Client: What surface does the binder cover on this target, a YCII-related domain-containing protein from a Dermatophilaceae bacterium?

Target: MIHKIDEARPEAWNPSQEFQDAMADLMNECAESGVLLAAEGVTQTKDGAVIRKTEGAGVSVTDGPFSEAREVIGGFALVNVSSKDEAVELASRFASLFDEVSVEVRRVFEFEDAQG

Starting binder: SREKFVIEPRFPYDGRPLTEEEKREVNRLLGQLLEAARRADIERVRAVLRELGKYAHSPNVLSQMTILAFAALALS

Predicted complex (target, then binder):
């Protein structure tokens, strides 16, 4: 069979129910470890929008794709660690797995932080 | 005590659709990546991610690469 007919084969395009189930199991195992609480990807910018509000103007909405962006969010992880240094170490190990990536690390706000 | 952080990677990419042949190769490689991540086999994870790099222009592929890389590190 020549490959130009394979587009009709779900398993050639999408082993993803079995893959998705295995991924869900992996994510549950990671959550039980106490370090990785969540990890999610995001879709193409064409499925997104940018909302801007400036003083003296109303709200504007710009649907994707985003032509001004040089970098695209690949997803995020929510991690539970002992310090910023530990989060940065994890992010550095992540970055080392790729040829080119920029990684931002941000502390999650919690109400206990606001009471101080 | 523990603190929560968001780690947000951003990648340079030039998006285009995957061909049907590329989708089959991606499925194979993502399966390998998942298995390596389950074993926390970081060297294998790195190797498979390198092979997936030419498909990282697809946000769906990039998303799975991102998730599985984090999972592998969390288990290591």
């Amino acid at each position: 069979m020549i490959h130009k007919i394979d587009e009709a084969r779900p398993e050639a395009w999408n082993p993803s129910q079995e893959f998705q189930d295995a991924m869900a199991d992996l994510m549950n195992e990671c959550a039980e470890s106490g370090v990785l609480l969540a990890a999610e990807g995001v879709t193409q910018t064409k499925d997104g929008a940018v909302i801007r509000k400036t003083e003296g103007a109303g709200v504007s909405v710009t649907d994707g794709p985003f032509s001004e962006a040089r970098e695209v969010i690949g997803g995020f992880a929510l991690v539970n660690v002992s310090s910023k240094d530990e989060a940065v170490e994890l992010a550095s190990r992540f970055a080392s797995l790729f040829d080119e990536v920029s990684v931002e690390v941000r502390r999650v706000f919690e109400f206990e932080d606001a009471q101080g | 005590s523990r603190e929560k952080f968001v780690i947000e990677p951003r990648f340079p990419y030039d998006g285009r659709p995957l061909t049907e042949e590329e989708k089959r190769e991606v499925n194979r490689l993502l399966g390998q990546l998942l298995e390596a991540a389950r074993r926390a086999d970081i060297e294998r994870v790195r190797a498979v991610l390198r092979e997936l790099g030419k498909y990282a222009h697809s946000p769906n592929v990039l998303s799975q690469m991102t998730i599985l890389a984090f999972a592998a590190l969390a288990l290591s």

Consultant: It covers exposed strand edges and a largely hydrophobic face beside them. The 76-residue minibinder pairs its own strand with target stretches Val72 to Val81 and Ser102 to Val108, while its third helix lies against Met23, Leu36, Phe94 and Phe98 of the target. All structures and binding effects here are computed, not measured. Each mutant is compared with the baseline, the best design so far. Edited residues always belong to the binder, and the partners they touch to the target.

Client: What happens with leucine in place of Gly31 and arginine in place of Gln64? Both originals graze Phe19, and Gln64 also brushes Met23.

Consultant: The pair is predicted to be harmless. Both larger side chains rest on Phe19, and Arg64 reaches Pro15. There seems to be room here, but filling it earns nothing, so the baseline stays.

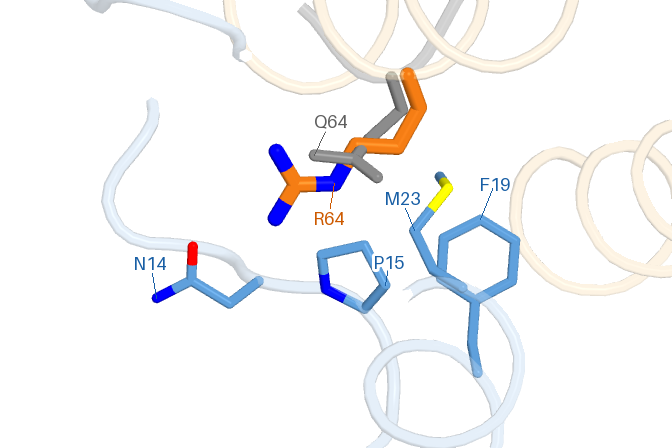
Arginine in place of Gln64 near target Pro15, Phe19 and Met23, with the old side chain gray, the new one orange and target residues blue. In every panel, a dashed line is a polar contact in that particular model; only those that persist from model to model count as bonds in the text.

Client: And asparagine in place of Pro59, which leans on Gln44?

Consultant: The modelled interface holds steady. Asn59 keeps that contact and hydrogen-bonds to the backbone of Thr43. A polar group may gain little by trading bonds to water for a bond to the target.

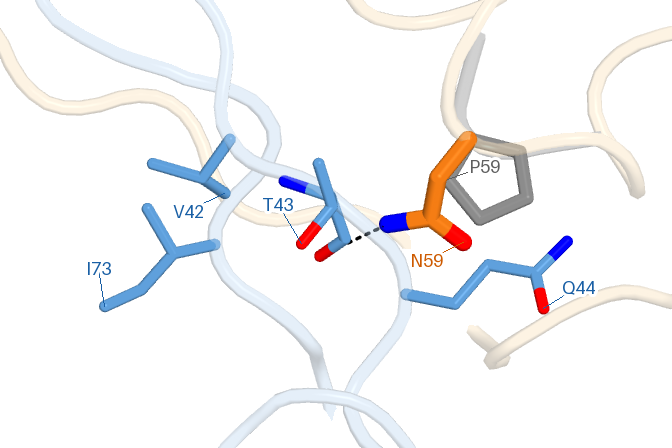
Asparagine in place of Pro59, beside target Thr43 and Gln44.

Client: What about arginine in place of Lys4, with methionine in place of Phe11? Lys4 touches Leu37, Val108 and Glu110; Phe11 sits against Gly74, Phe94, Phe98 and Val101.

Consultant: Together they are computed to be neutral. Arg4 forms a salt bridge with Glu110, while Met11 keeps Phe98 and Val101 but loses Gly74 and Phe94. Backbone pairing survives at both positions. A gain may offset a loss, or neither may matter much.

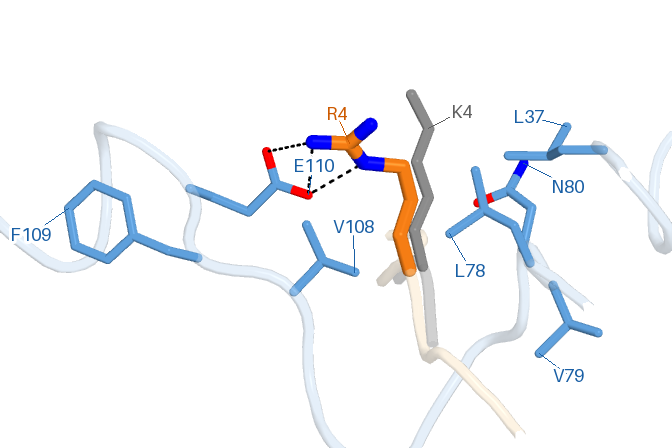
Arginine in place of Lys4, near target Leu37, Val108 and Glu110.

Client: How does tyrosine in place of Arg2 fare? The arginine lies on Asn80 and Val81 and forms a salt bridge with Glu86.

Consultant: It is expected neither to help nor to hurt. Tyr2 gives up the bridge, keeps the packing and adds Ser82, which suggests that charge is dispensable here.

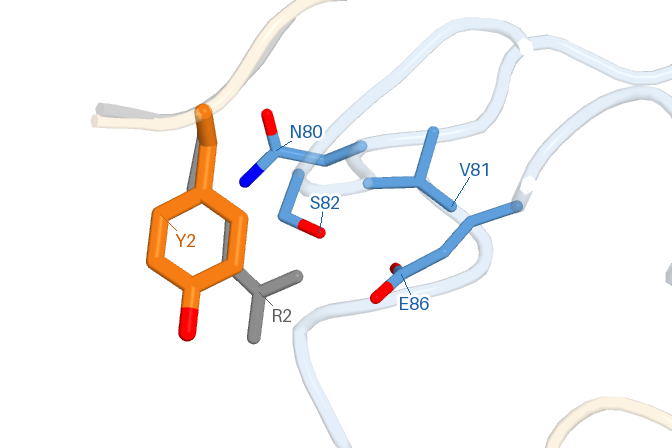
Tyrosine in place of Arg2, with target Asn80, Val81, Ser82 and Glu86.

Client: Suppose tyrosine in place of Arg2 comes with asparagine in place of Leu34, which contacts Phe19, Ala22 and Met23?

Consultant: Predicted binding is again about the same. Tyr2 sits as before, and Asn34 retains Phe19 and Ala22 but loses Met23. Since the tyrosine alone is neutral, position 34 apparently tolerates a polar residue.

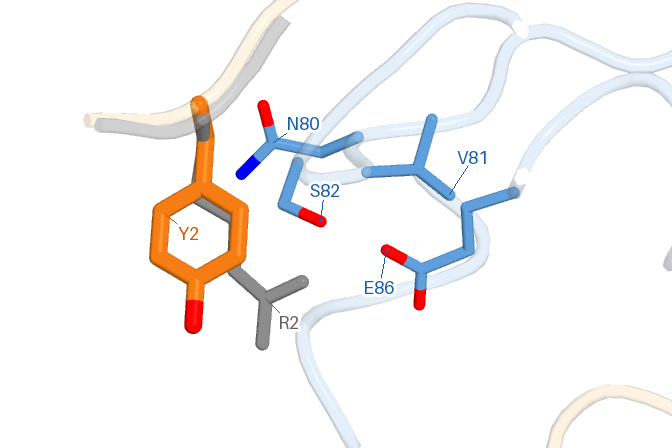
Tyrosine in place of Arg2 in this mutant, near target Asn80, Val81 and Ser82.

Client: What of tyrosine in place of Phe5 and isoleucine in place of Glu20? Phe5 nestles among Val81, Lys84, Ala87 and Val105 to Arg107; Glu20 has no lasting partner.

Consultant: This mutant is predicted to be harmless. Tyr5 preserves the ring's contacts and adds a hydrogen bond to the Lys84 backbone, while Ile20 stays off the target. The ring probably does the useful work either way.

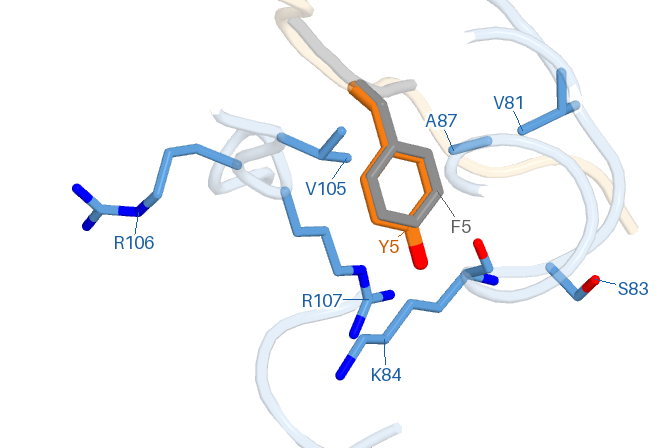
Tyrosine in place of Phe5, among target Val81, Lys84, Ala87 and Arg107.

Client: And serine in place of Asn27, which only skims Glu11 through Asn14?

Consultant: The modelled interface neither improves nor deteriorates. Ser27 hydrogen-bonds to Trp13, and binder Leu18 and Lys23 engage the same target loop. These contacts may be too peripheral to count.

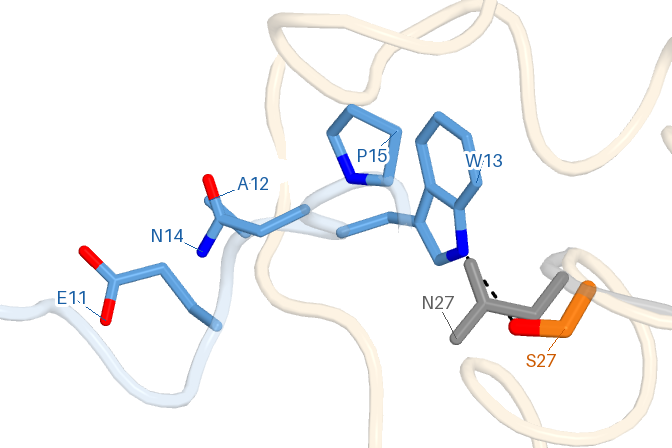
Serine in place of Asn27, beside target Glu11 through Pro15.

Client: Tyr13 rests on Val72, and Arg46 on Leu97. What comes of glutamate in place of Tyr13 and glutamine in place of Arg46?

Consultant: The combination is computed to be neutral. Both contacts persist, and Gln46 bonds to the Ser96 backbone. The nonpolar stems of these side chains may supply all the packing needed.

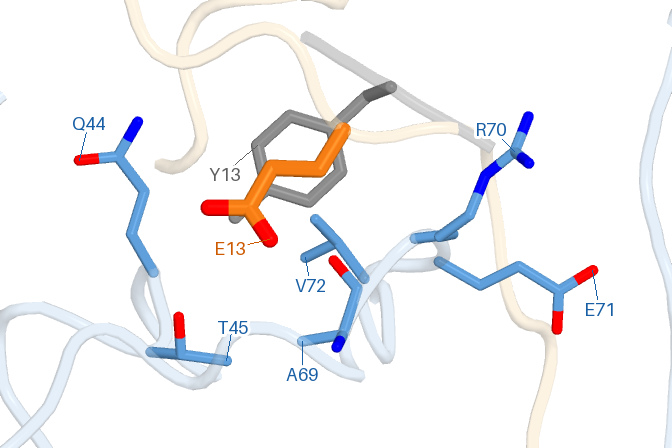
Glutamate in place of Tyr13, near target Glu71 and Val72.

Client: What about arginine in place of Glu3, which pairs with the Val81 backbone and forms a salt bridge with Arg107?

Consultant: Reversing the charge is predicted to be harmless. Arg3 sits near the like-charged Arg107 but finds Glu112 and Asp113, which plausibly compensate. Its backbone pairing is intact.

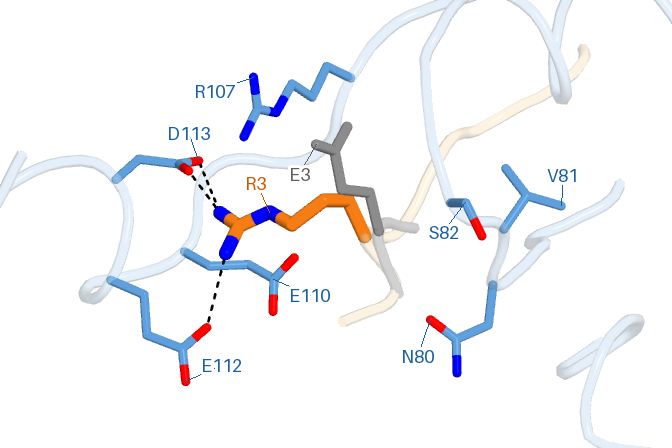
Arginine in place of Glu3, near target Arg107, Glu112 and Asp113.

Client: And threonine in place of Gln64 with tyrosine in place of Leu73? Gln64 brushes Phe19 and Met23, while Leu73 fits among Leu90, Arg93, Phe94 and Leu97.

Consultant: This mutant is predicted to weaken binding and is set aside. Thr64 touches Phe19. Tyr73 bonds to the Arg93 backbone but loses Leu90 and Phe94, and binder Ile7 and Leu49 lose hydrophobic contacts too. The ring may fit poorly in a pocket suited to leucine, though the threonine could share the blame.

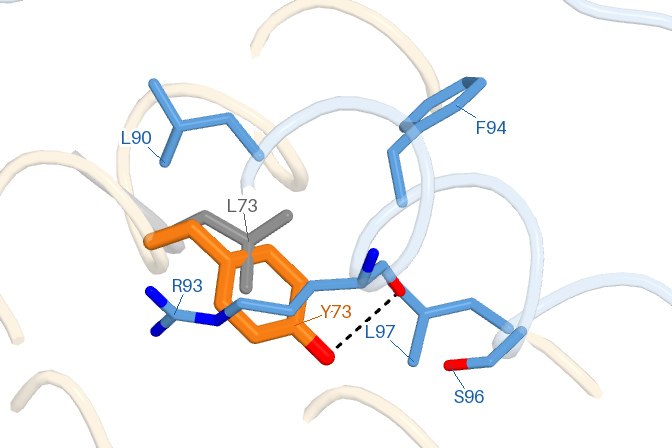
Tyrosine in place of Leu73, with target Leu90, Arg93, Phe94 and Leu97.

Client: How about glutamate in place of Val6 and tyrosine in place of Leu75? Val6 pairs with the Arg106 backbone, and Leu75 touches Glu29 and Cys30.

Consultant: They are expected to hurt. Glu6 keeps its pairing and meets Phe76, while Tyr75 adds Leu26 and a hydrogen bond to Glu29, so the contacts alone do not explain the result. Perhaps a charge beside Phe76 is costly, or glutamate suits a strand less well than valine.

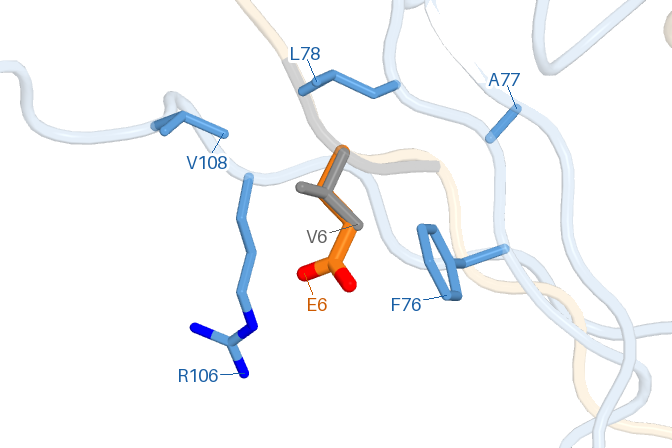
Glutamate in place of Val6, near target Phe76 and Arg106.

Client: What follows from leucine in place of Pro9 and tyrosine in place of Arg38? Pro9 meets the Gly74 backbone and Phe94; Arg38 hardly reaches Leu26.

Consultant: The modelled interface deteriorates. Leu9 adds Gly75 and Val101, and Tyr38 settles on Leu26, but binder Phe11 loses Phe94 and binder Ser63 loses its bond to Val42. The leucine may crowd its neighbors, although neither edit is seen alone.

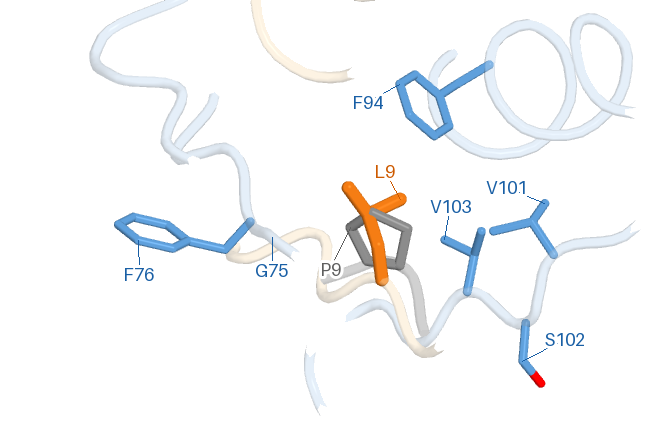
Leucine in place of Pro9, near target Gly75, Phe94 and Val101.

Client: And valine in place of Phe70, whose ring contacts Leu36, Ala77 and Phe94?

Consultant: That is computed to be unfavorable. Val70 reaches the same partners, but with far less bulk, and binder Phe11 slips off Phe94. The likely cost is an underfilled hydrophobic pocket.

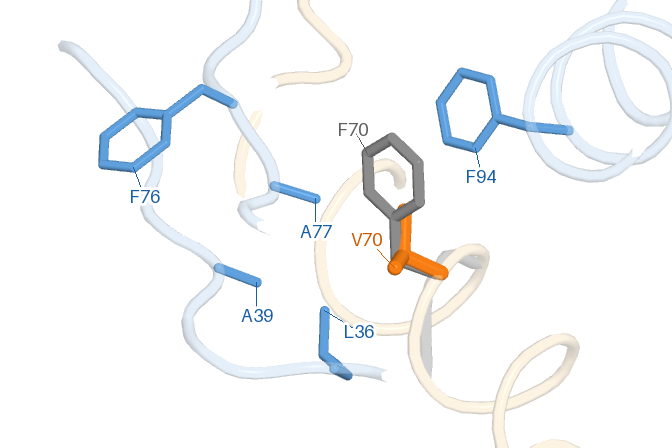
Valine in place of Phe70, among target Leu36, Ala77 and Phe94.

Client: What about arginine in place of Lys4, by Leu37, Val108 and Glu110, with isoleucine in place of Glu8? Glu8 touches Ile73 and pairs with the backbone of the like-charged Glu104.

Consultant: This mutant is predicted to strengthen binding and becomes the baseline. Arg4 bridges to Glu110. Ile8 keeps the packing and pairing without the repulsion, and binder Arg10 now forms a salt bridge with Glu104. Arg4 brings no net gain alongside Met11, which points toward the strand-favoring isoleucine, but neither edit is isolated.

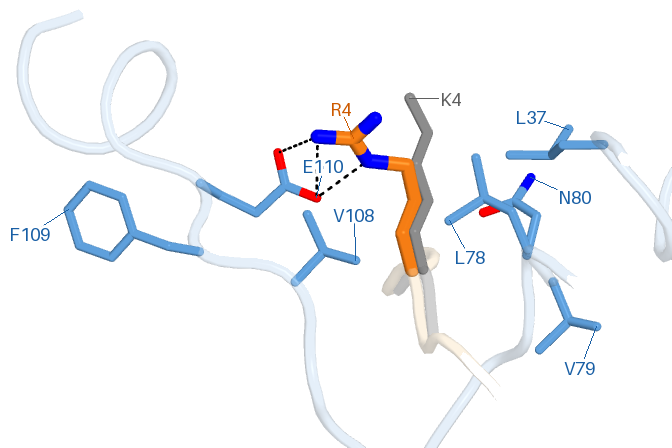
Arginine in place of Lys4 in this mutant, beside target Leu37, Val108 and Glu110.

Client: From that baseline, what does glycine in place of Arg10 do? The arginine lies along Glu71 and Ile73, pairs with the Ser102 backbone and bridges to Glu104.

Consultant: It is predicted to be harmful, so Arg10 stays. Only the backbone pairing remains, and binder Thr66 and Ile67 lose contacts with target glycines. Lost packing, lost charge and a floppier strand may all contribute.

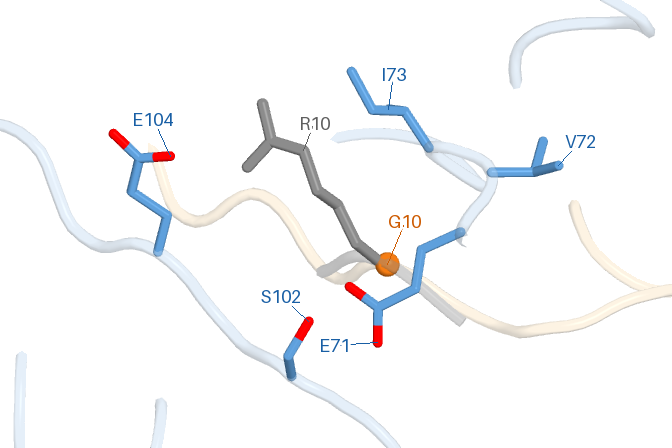
Glycine in place of Arg10, near target Glu71, Ile73 and Glu104.

Client: And alanine in place of Ser1 with aspartate in place of Asn27? Ser1 grazes Val81 and Ser82, and Asn27 now rests on Trp13.

Consultant: No real change in binding is expected. Ala1 stays marginal, and Asp27 hydrogen-bonds to Trp13. As with serine at that position, the bond seems to add little.

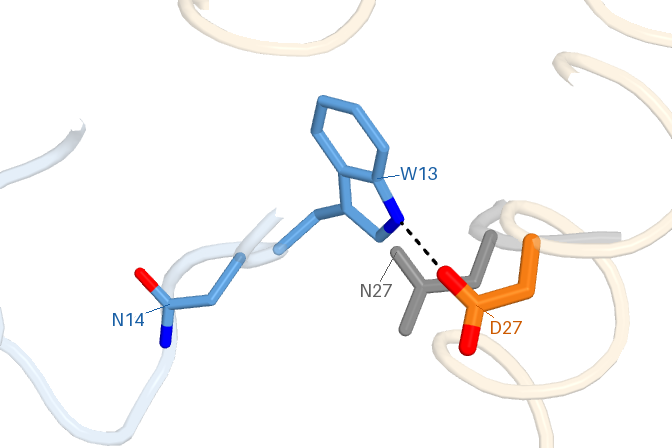
Aspartate in place of Asn27, beside target Trp13 and Asn14.

Client: What about tyrosine in place of Lys23, which makes only glancing contact with Pro10, Ala12 and Trp13?

Consultant: The modelled interface improves, and this edit joins Arg4 and Ile8 in the baseline. Tyr23 packs against Glu7, Ala12 and Trp13, and binder Arg10 picks up Val72. A broad, rigid ring probably covers this patch better than a flexible lysine.

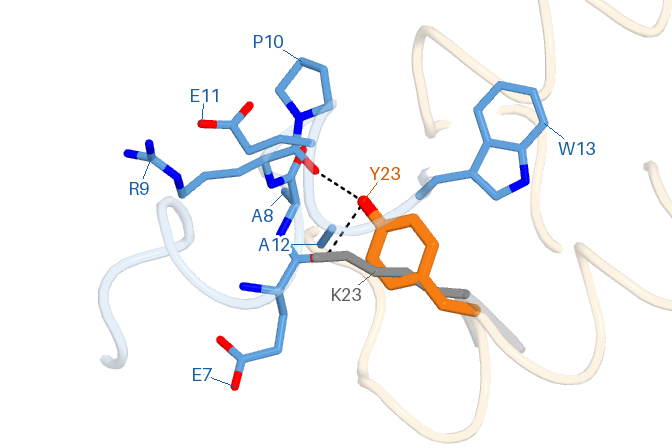
Tyrosine in place of Lys23, with target Glu7, Ala12 and Trp13.

Client: How does tyrosine in place of Phe5 do by itself, in that site bordered by Val81, Lys84 and Val105?

Consultant: It is computed to be neutral and is not kept. The hydrogen bond to the Lys84 backbone reappears with the same packing, suggesting that the hydroxyl only pays for the water it sheds.

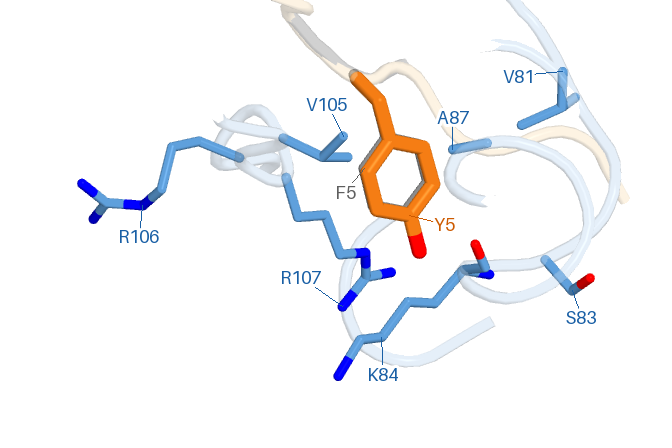
Tyrosine in place of Phe5, near target Val81, Lys84 and Val105.

Client: And proline in place of Asn60, which bonds to the Pro10 backbone and touches Trp13?

Consultant: That is predicted to be harmless. Pro60 keeps Trp13 and adds Gln44, while the bond to Pro10 disappears, as does binder Ser63's bond to Val42. Proline often suits the start of a helix, which may offset those losses. The baseline is unchanged.

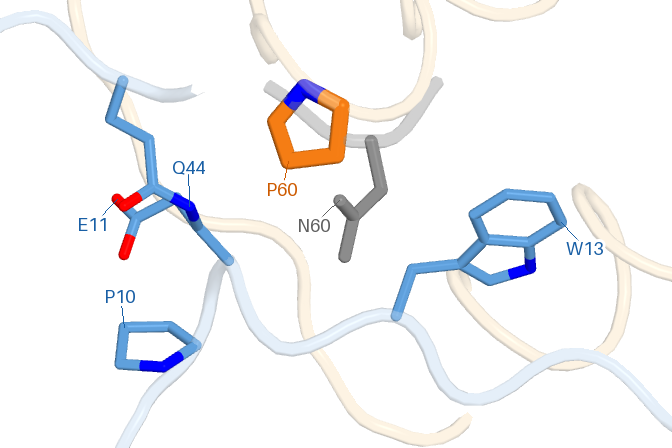
Proline in place of Asn60, near target Pro10, Trp13 and Gln44.

Client: Which design is best overall?

Consultant: The one with arginine in place of Lys4, isoleucine in place of Glu8 and tyrosine in place of Lys23. Its interface is confidently modelled, and it is predicted to bind better than the start.

Its sequence: SRERFVIIPRFPYDGRPLTEEEYREVNRLLGQLLEAARRADIERVRAVLRELGKYAHSPNVLSQMTILAFAALALS

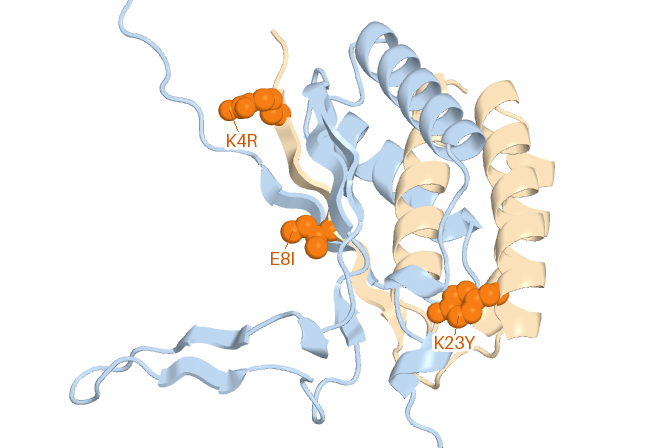
The whole final complex, with the target pale blue, the binder pale orange and side chains that differ from the start as orange spheres.

Client: So what does this target want from a binder?

Consultant: The predictions favor a strand paired through binder positions 3 to 11, with a ring at 5, beside a helix that fills the hydrophobic face. They favor a large hydrophobic residue such as Phe70 against target Leu36 and Phe94, Arg10 reaching target Glu104, and Tyr23 against target Ala12 and Trp13. An uncharged, branched residue at 8 and arginine at 4 are favored as a pair. Binder Val6, Pro9 and Leu73 look worth keeping, though that evidence comes from paired edits.

Binder positions 2, 3, 27, 59 and 60 tolerate change, and extra hydrogen bonds alone bring little predicted benefit. The things to avoid are shrinking Phe70, stripping the side chain from Arg10 and, more tentatively, adding bulk at 9 or 73 or placing an acid at 6 or 8.